Target, a type II bacterial toxin-antitoxin system ParE-like toxin domain-containing protein: MKTSFKRPFAQYVKKATKPLRLAIEDEVEMICETPEIGELKAGDLADVRVYKFRFNQQEYLIAYRSPTRNTPVEFMIIDFYQIGTHENFYDKLKQYLRHDKNPREI

Starting design, a 93-residue minibinder: GLSLRERAIQAASDVLDAPDSELLEAVQAFADAARPYLVEEFGLDRSPEEVVEAAKRAVRESYEYSPSMFVRLLIDDEALLDYLIAKMREALQ

Co-folded model of the target and the binder:
Amino acid sequence: MKTSFKRPFAQYVKKATKPLRLAIEDEVEMICETPEIGELKAGDLADVRVYKFRFNQQEYLIAYRSPTRNTPVEFMIIDFYQIGTHENFYDKLKQYLRHDKNPREI
Amino acid sequence: GLSLRERAIQAASDVLDAPDSELLEAVQAFADAARPYLVEEFGLDRSPEEVVEAAKRAVRESYEYSPSMFVRLLIDDEALLDYLIAKMREALQ
């Protein structure tokens, strides 16, 4: 199982407190073990799943994509796009996904 | 003042912190900070253009890990530099 962590996800984790980072690591492992655990979205967010967890009485959301169920497990890559709380989460996610289709060259 | 290593560490951290619109500029600044460090620490003297291309490659590859390695690289700036430098050395050989 390979993972890809997009910059919004990575930057959030870097700024998080150590206890929150450890909780995020545990939830990422849960998603990797059971990719269907997150709620599948539609429309502008087609094929994106959102997984919710609580830490210290705050709800956090993780947006990710996994391969279709036809993909052998040894070739699965799970793309983690964003983590945060509910405030502006979906607006930020939609904005990121529109620009991710044309990533800046680096 | 800061050592060559300390400057390279800060520039690597700045790449991670940069917004996407400034990412290329941050990677170029990291390559510029890394180039004299590569000479001093490893005797690896390459053109500025070669070092920039190696830095771009290393940064693109830095986001493909297991969850536990990912968290470590995000919170340990020295580990981040050491990873990026190792990848750049592979590309420059």

The site spanned a target strand (T3 to F5), the helical stretches carrying R7 to K14 and R21 to C32, and the terminal residue I106. Binder helix 1 and the following loop made mostly polar contacts with target R7, Q11 and K14. Helices 2 and 3 gathered around target I106, with binder Y63 lying alongside the strand. Helix 4 covered target F5, F9, A10, V13 and V28 and reached R21 and E25.

All structures and binding effects here were predicted by a model and should not be taken as experimental results. Each step made one substitution in the best design so far, called the reference.

Step 1. For I75→G, predicted binding to the target was higher. Binder I75, in helix 4, had rested against target R21, which glycine hardly reached. Binder V71 now met R21, and binder D77 formed a salt bridge with target K14, while binder F70 lost touch with target A10. Removing the branched side chain may have let helix 4 settle more comfortably beside the arginine. This variant became the reference.

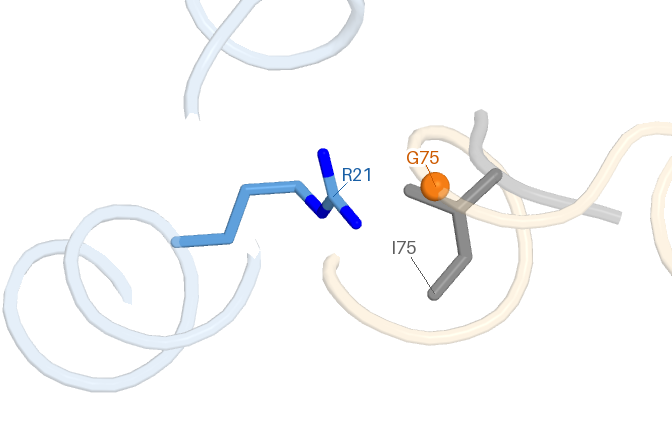
Binder I75→G beside target R21, with the old side chain in gray, the new residue in orange and the target in blue. The close-ups each come from a single predicted structure, whose polar contacts are dashed; the text follows the consensus of the predictions, so the two can differ.

Step 2. K56→A was computed against the reference, and the outcome was flat for binding. Binder K56, in helix 3, had leaned on target I106, whereas alanine only grazed it. Binder R60 and Y63 gained contact with target P103, binder E64 paired with target R104, and a backbone hydrogen bond from binder S68 to target E25 disappeared. The lysine seemed dispensable, perhaps because other side chains also surrounded I106. K56 was kept.

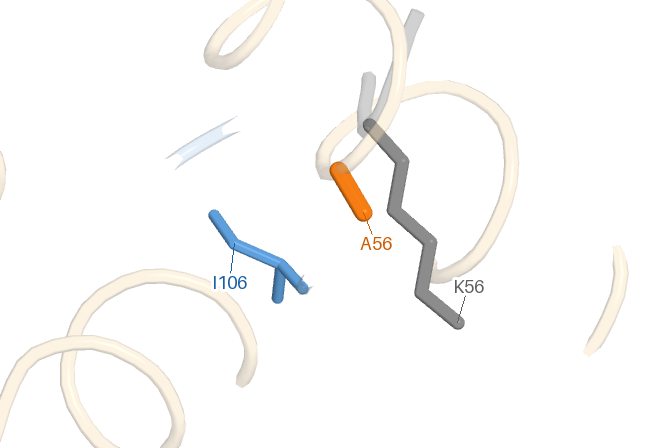
Binder K56→A beside target I106.

Step 3. Introduced into this binder, L74→M was a large improvement for predicted binding. Leucine at this helix 4 position had touched target A10 and V13. Methionine kept both and extended to target K14, so its longer, flexible chain plausibly fitted the nonpolar surface better, including the hydrocarbon part of the lysine. Binder F70 also recovered target A10 and binder P67 met target T3, although the hydrogen bonds from binder R60 and S68 to target I106 and E25, respectively, were lost. The reference became I75→G + L74→M.

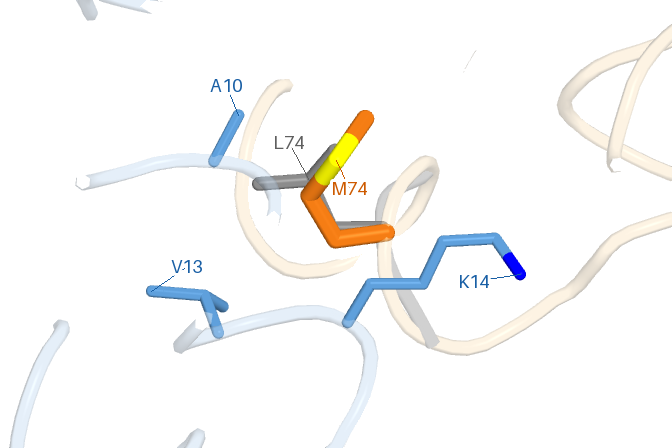
Binder L74→M with target A10, V13 and K14.

Step 4. For Y63→W, the model expected binding to hold. Binder Y63, in helix 3, had shared a main-chain hydrogen bond with target F5 and lain against target R7, hydrogen bonding to it as well. Tryptophan gave these up and merely brushed target T3 and S4. Binder R60 regained its bond to the backbone of target I106, and binder P67 left target T3. The contacts did not explain why such losses cost so little. Y63 stayed.

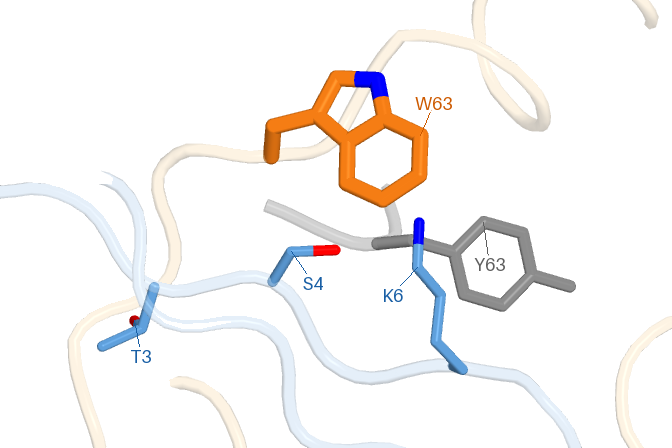
Binder Y63→W near target T3, S4 and K6, with the old binder laid onto the new pose.

Step 5. In the S13→W variant, modelled recognition of the target was far poorer than in the reference. Binder S13, in helix 1, had hydrogen bonded to target K14, and the indole replaced that bond with simple packing. The salt bridge from binder D77 to K14 also broke, as did the backbone hydrogen bond from binder A18 to target Q11. A bulky ring probably disturbed a polar network that a small hydroxyl had suited. The substitution was dropped.

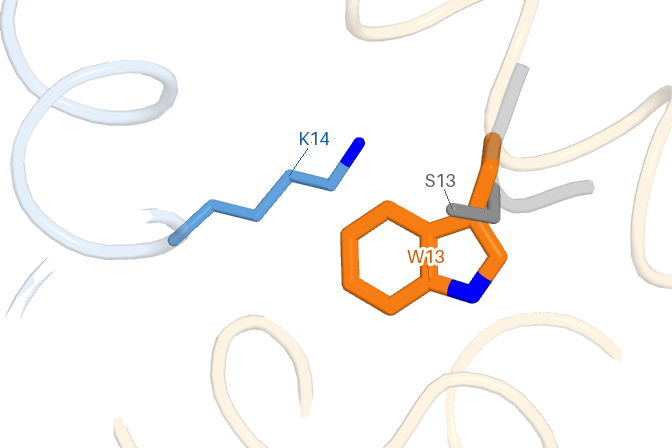
Binder S13→W beside target K14.

Step 6. For R60→E, predicted binding to the target was steady. Binder R60, in helix 3, had lain against target I106. Glutamate preserved that contact and added a hydrogen bond to the backbone of the same residue. Tolerance of a full charge reversal suggested that the sign of the charge mattered little here. The reference kept R60.

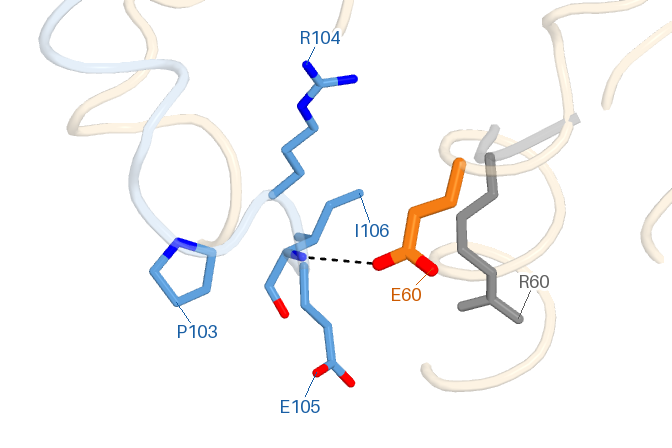
Binder R60→E with target P103, R104, E105 and I106.

Step 7. Computed against the reference, F70→L came out flat for binding. Binder F70 projected from helix 4 into the hydrophobic patch of target F5, F9, A10 and V13, and leucine reached the whole of that patch too. Elsewhere, binder R60 gained a hydrogen bond to the main chain of target I106. An aromatic ring was apparently unnecessary as long as a nonpolar side chain covered the same surface. F70 was retained.

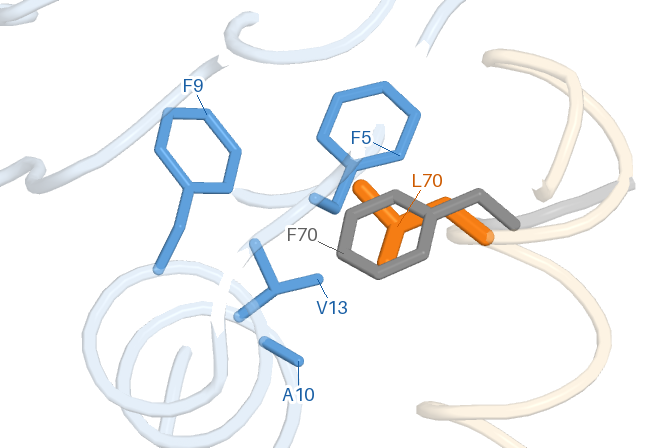
Binder F70→L with target F5, F9, A10 and V13.

Step 8. Introduced at the same position, F70→W was a large setback for predicted binding. Tryptophan held on to target F5 and A10 but lost F9 and V13, and binder P67 parted from target E29. New contacts, including binder L16 with target A10 and binder S68 with target E25, did not compensate. The larger ring was probably unable to seat in a space that accepted phenylalanine or leucine. The reference was unchanged.

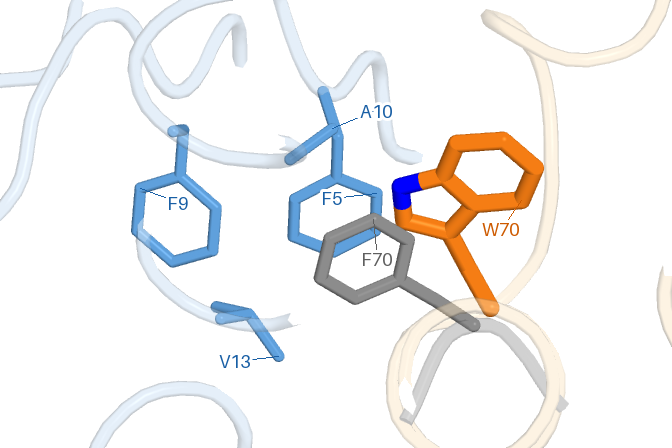
Binder F70→W with target F5, F9, A10 and V13.

Step 9. For Y65→G, the model expected binding to rise. Binder Y65, in the loop between helices 3 and 4, had hydrogen bonded to target T3 through its backbone, and glycine did the same. Binder Y63 gained contact with target A10. The salt bridge between binder D77 and target K14 was lost, which suggested that it was not essential. Glycine permits backbone angles that other residues disfavor and may have eased the loop against the target strand, though the contacts alone did not establish this. The reference became I75→G + L74→M + Y65→G.

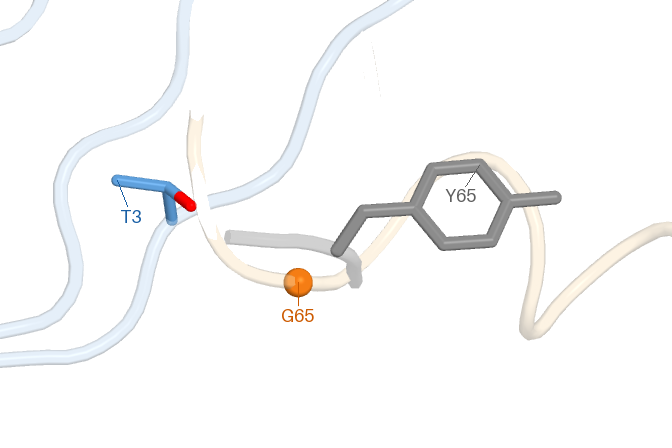
Binder Y65→G beside target T3.

Step 10. In the P67→Y variant, predicted recognition of the target was much poorer than in the reference. Binder P67, at the start of helix 4, had sat against target V28 and E29. Tyrosine spread across target F5, F9, V13, I24, E25 and V28 and hydrogen bonded to the backbone of R21. However, binder F70 lost target F9, while target K14 lost its hydrogen bond with binder S13 and its packing against binder D17. The ring seemed to intrude on the patch used by F70, gaining its own contacts at the expense of the wider interface. P67 stayed.

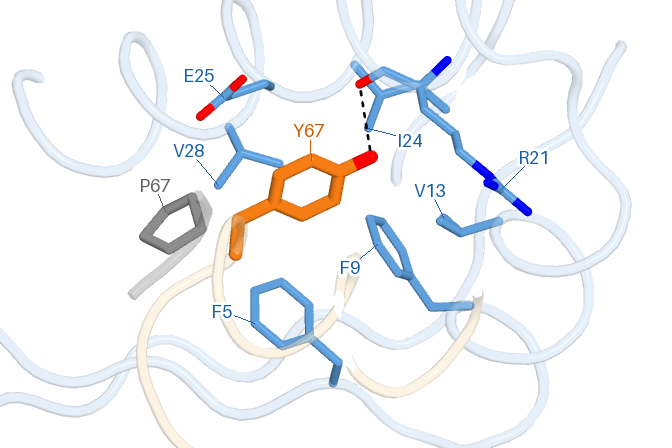
Binder P67→Y with target F5, F9, V13, R21, I24, E25 and V28.

Step 11. For K56→I, computed binding to the target was steady. Isoleucine touched target I106 as the lysine had, while binder R60 slipped away from that residue. A hydrophobic partner might seem a natural match for I106, but the hydrocarbon stem of lysine apparently served just as well. The substitution was not carried forward.

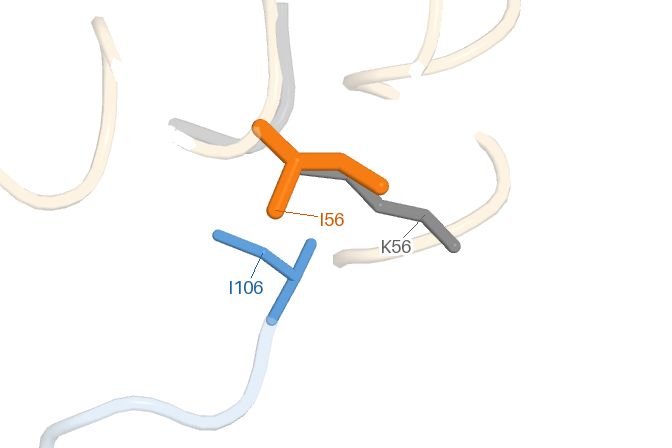
Binder K56→I beside target I106.

Step 12. L16→M was computed against the reference, with a flat outcome for binding. Binder L16, in helix 1, had made a backbone hydrogen bond to target Q11 and rested on target K14. Methionine reproduced both, and the salt bridge from binder D77 to K14 returned without evident benefit. Unlike at binder position 74, exchanging leucine for methionine reached no additional target residue, which may explain the difference. L16 was kept.

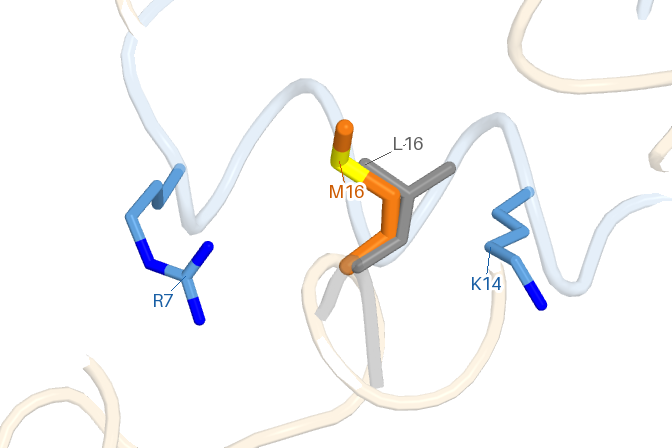
Binder L16→M with target R7 and K14.

Step 13. Introduced into the reference, K56→R was a neutral change for predicted binding. Arginine conserved both the positive charge and the contact with target I106, and binder R60 again stopped lying against that residue. The guanidinium group found no new polar partner on the target, consistent with a position that offered only modest packing. K56 remained.

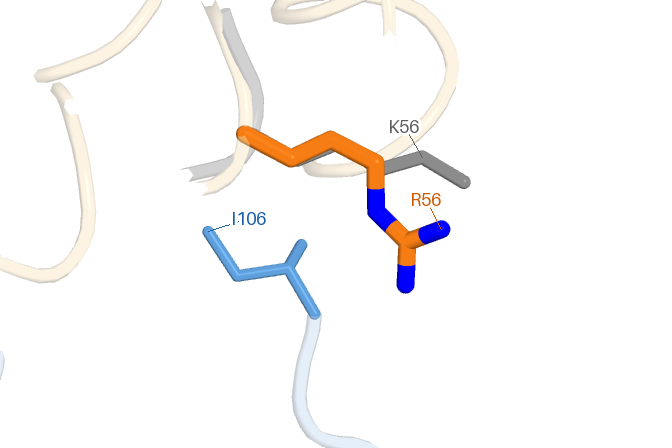
Binder K56→R beside target I106.

Step 14. For F70→D, the model expected binding to fall sharply. Where phenylalanine had covered target F5, F9, A10 and V13, aspartate made no stable contact, and the binder shifted on the target. Binder G65 lost its hydrogen bond to target T3, and binder P67 left target V28 and E29. The altered pose brought binder L16, Y63 and V71 to target A10, S4 and F5, respectively, without making up the loss. A short, charged side chain was probably both too small for the patch and costly to bury there. The variant was set aside.

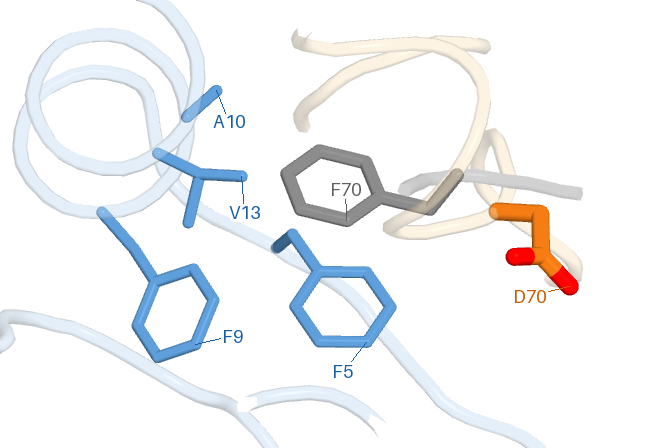
Binder F70→D with target F5, F9, A10 and V13.

Step 15. In the K56→L variant, modelled recognition of the target was about equal to that of the reference. Leucine took over the contact with target I106, and nothing changed elsewhere. With lysine, alanine, isoleucine, arginine and leucine all behaving alike, this binder position appeared largely indifferent to size and to positive charge. The reference stood.

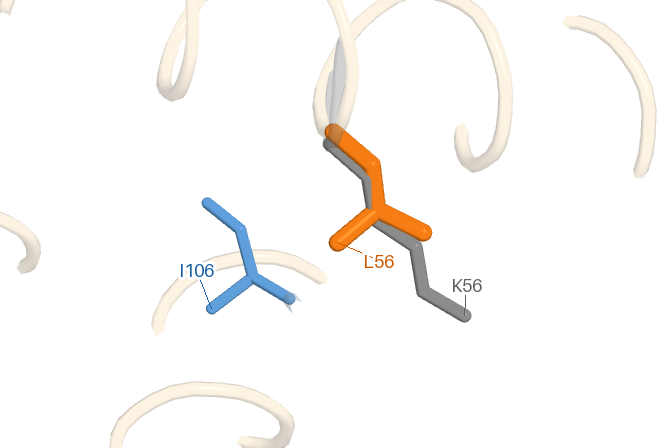
Binder K56→L beside target I106.

Step 16. For L16→I, predicted binding to the target was steady. Isoleucine retained the backbone hydrogen bond to target Q11 and the contact with target K14, adding a backbone hydrogen bond to target R7. Because the polar contacts ran through the main chain, the exact shape of a medium-sized nonpolar side chain probably mattered little. Binder L16 stayed in place.

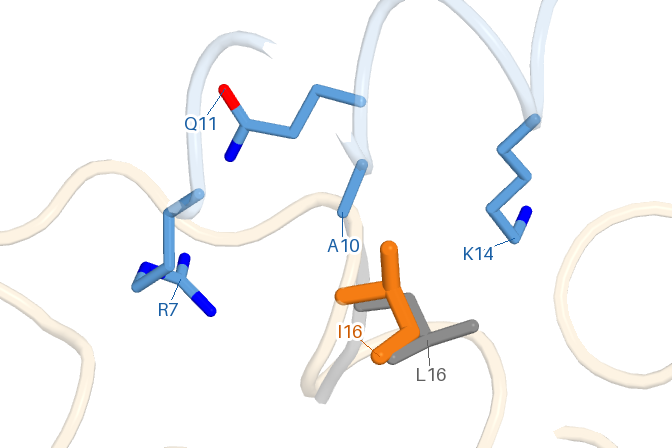
Binder L16→I with target R7, A10, Q11 and K14.

Step 17. Computed against the reference, F70→I was strongly negative for binding. Isoleucine touched only target F5, losing F9, A10 and V13, and the binder moved. In helix 1, binder V15 lost its backbone hydrogen bond to target R7, and binder L16 came away from target Q11 and K14. Binder D17 bonded to target R7 instead, and binder D20 formed a salt bridge with target K6. Since the equally sized leucine had been tolerated, shape was the likely cause: isoleucine branches next to the backbone and may have been unable to reach across the patch. F70 was kept.

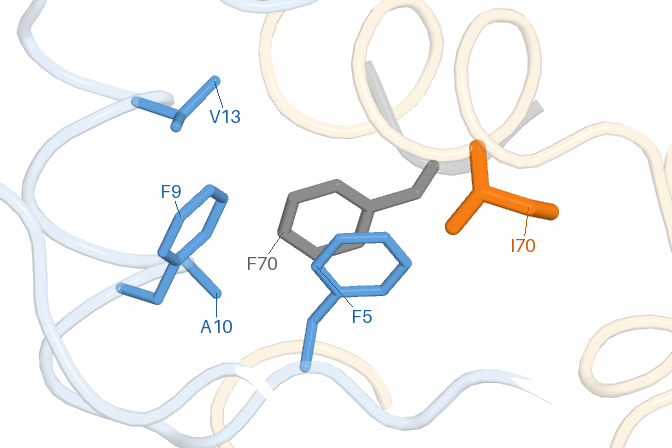
Binder F70→I with target F5, F9, A10 and V13.

The best design overall was I75→G + L74→M + Y65→G. It was predicted to bind far better than the starting design, and its interface was modelled with confidence.

Its sequence: GLSLRERAIQAASDVLDAPDSELLEAVQAFADAARPYLVEEFGLDRSPEEVVEAAKRAVRESYEGSPSMFVRLMGDDEALLDYLIAKMREALQ

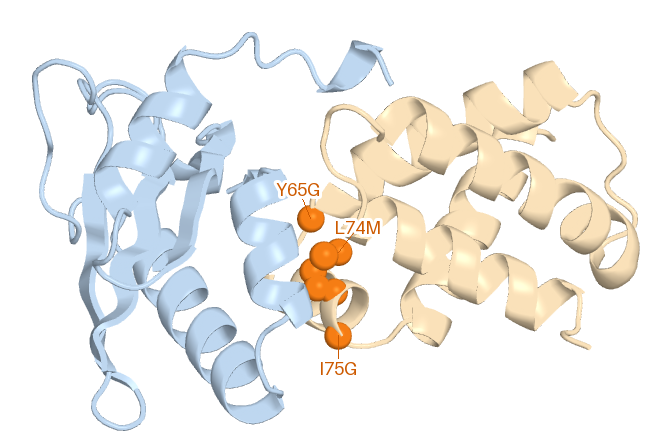
The whole final complex, with the target in pale blue, the binder in pale orange and the positions of I75→G + L74→M + Y65→G as orange spheres.

Taken together, the predictions favored a binder whose helix 4 fitted closely over target F5, F9, A10 and V13. That meant phenylalanine or leucine at binder position 70, methionine at 74 to extend the contact to target K14, and the compact proline at 67 against target V28 and E29. On the polar side, they favored the small, hydrogen-bonding serine at binder position 13, within a network that joined binder D17 to target K14, binder D20 to target R7, and the nearby binder backbone to target R7 and Q11. Glycine was preferred to the original bulky residues at binder positions 65 and 75.

Binder positions 16, 56, 60 and 63 accepted the substitutions tried, with no predicted gain. The changes to avoid, according to the model, were tryptophan, aspartate or isoleucine at 70, tyrosine at 67 and tryptophan at 13. Each also disrupted contacts made by other binder residues, so the predictions favored side chains that fitted their own site while leaving both the hydrophobic patch and the polar network engaged.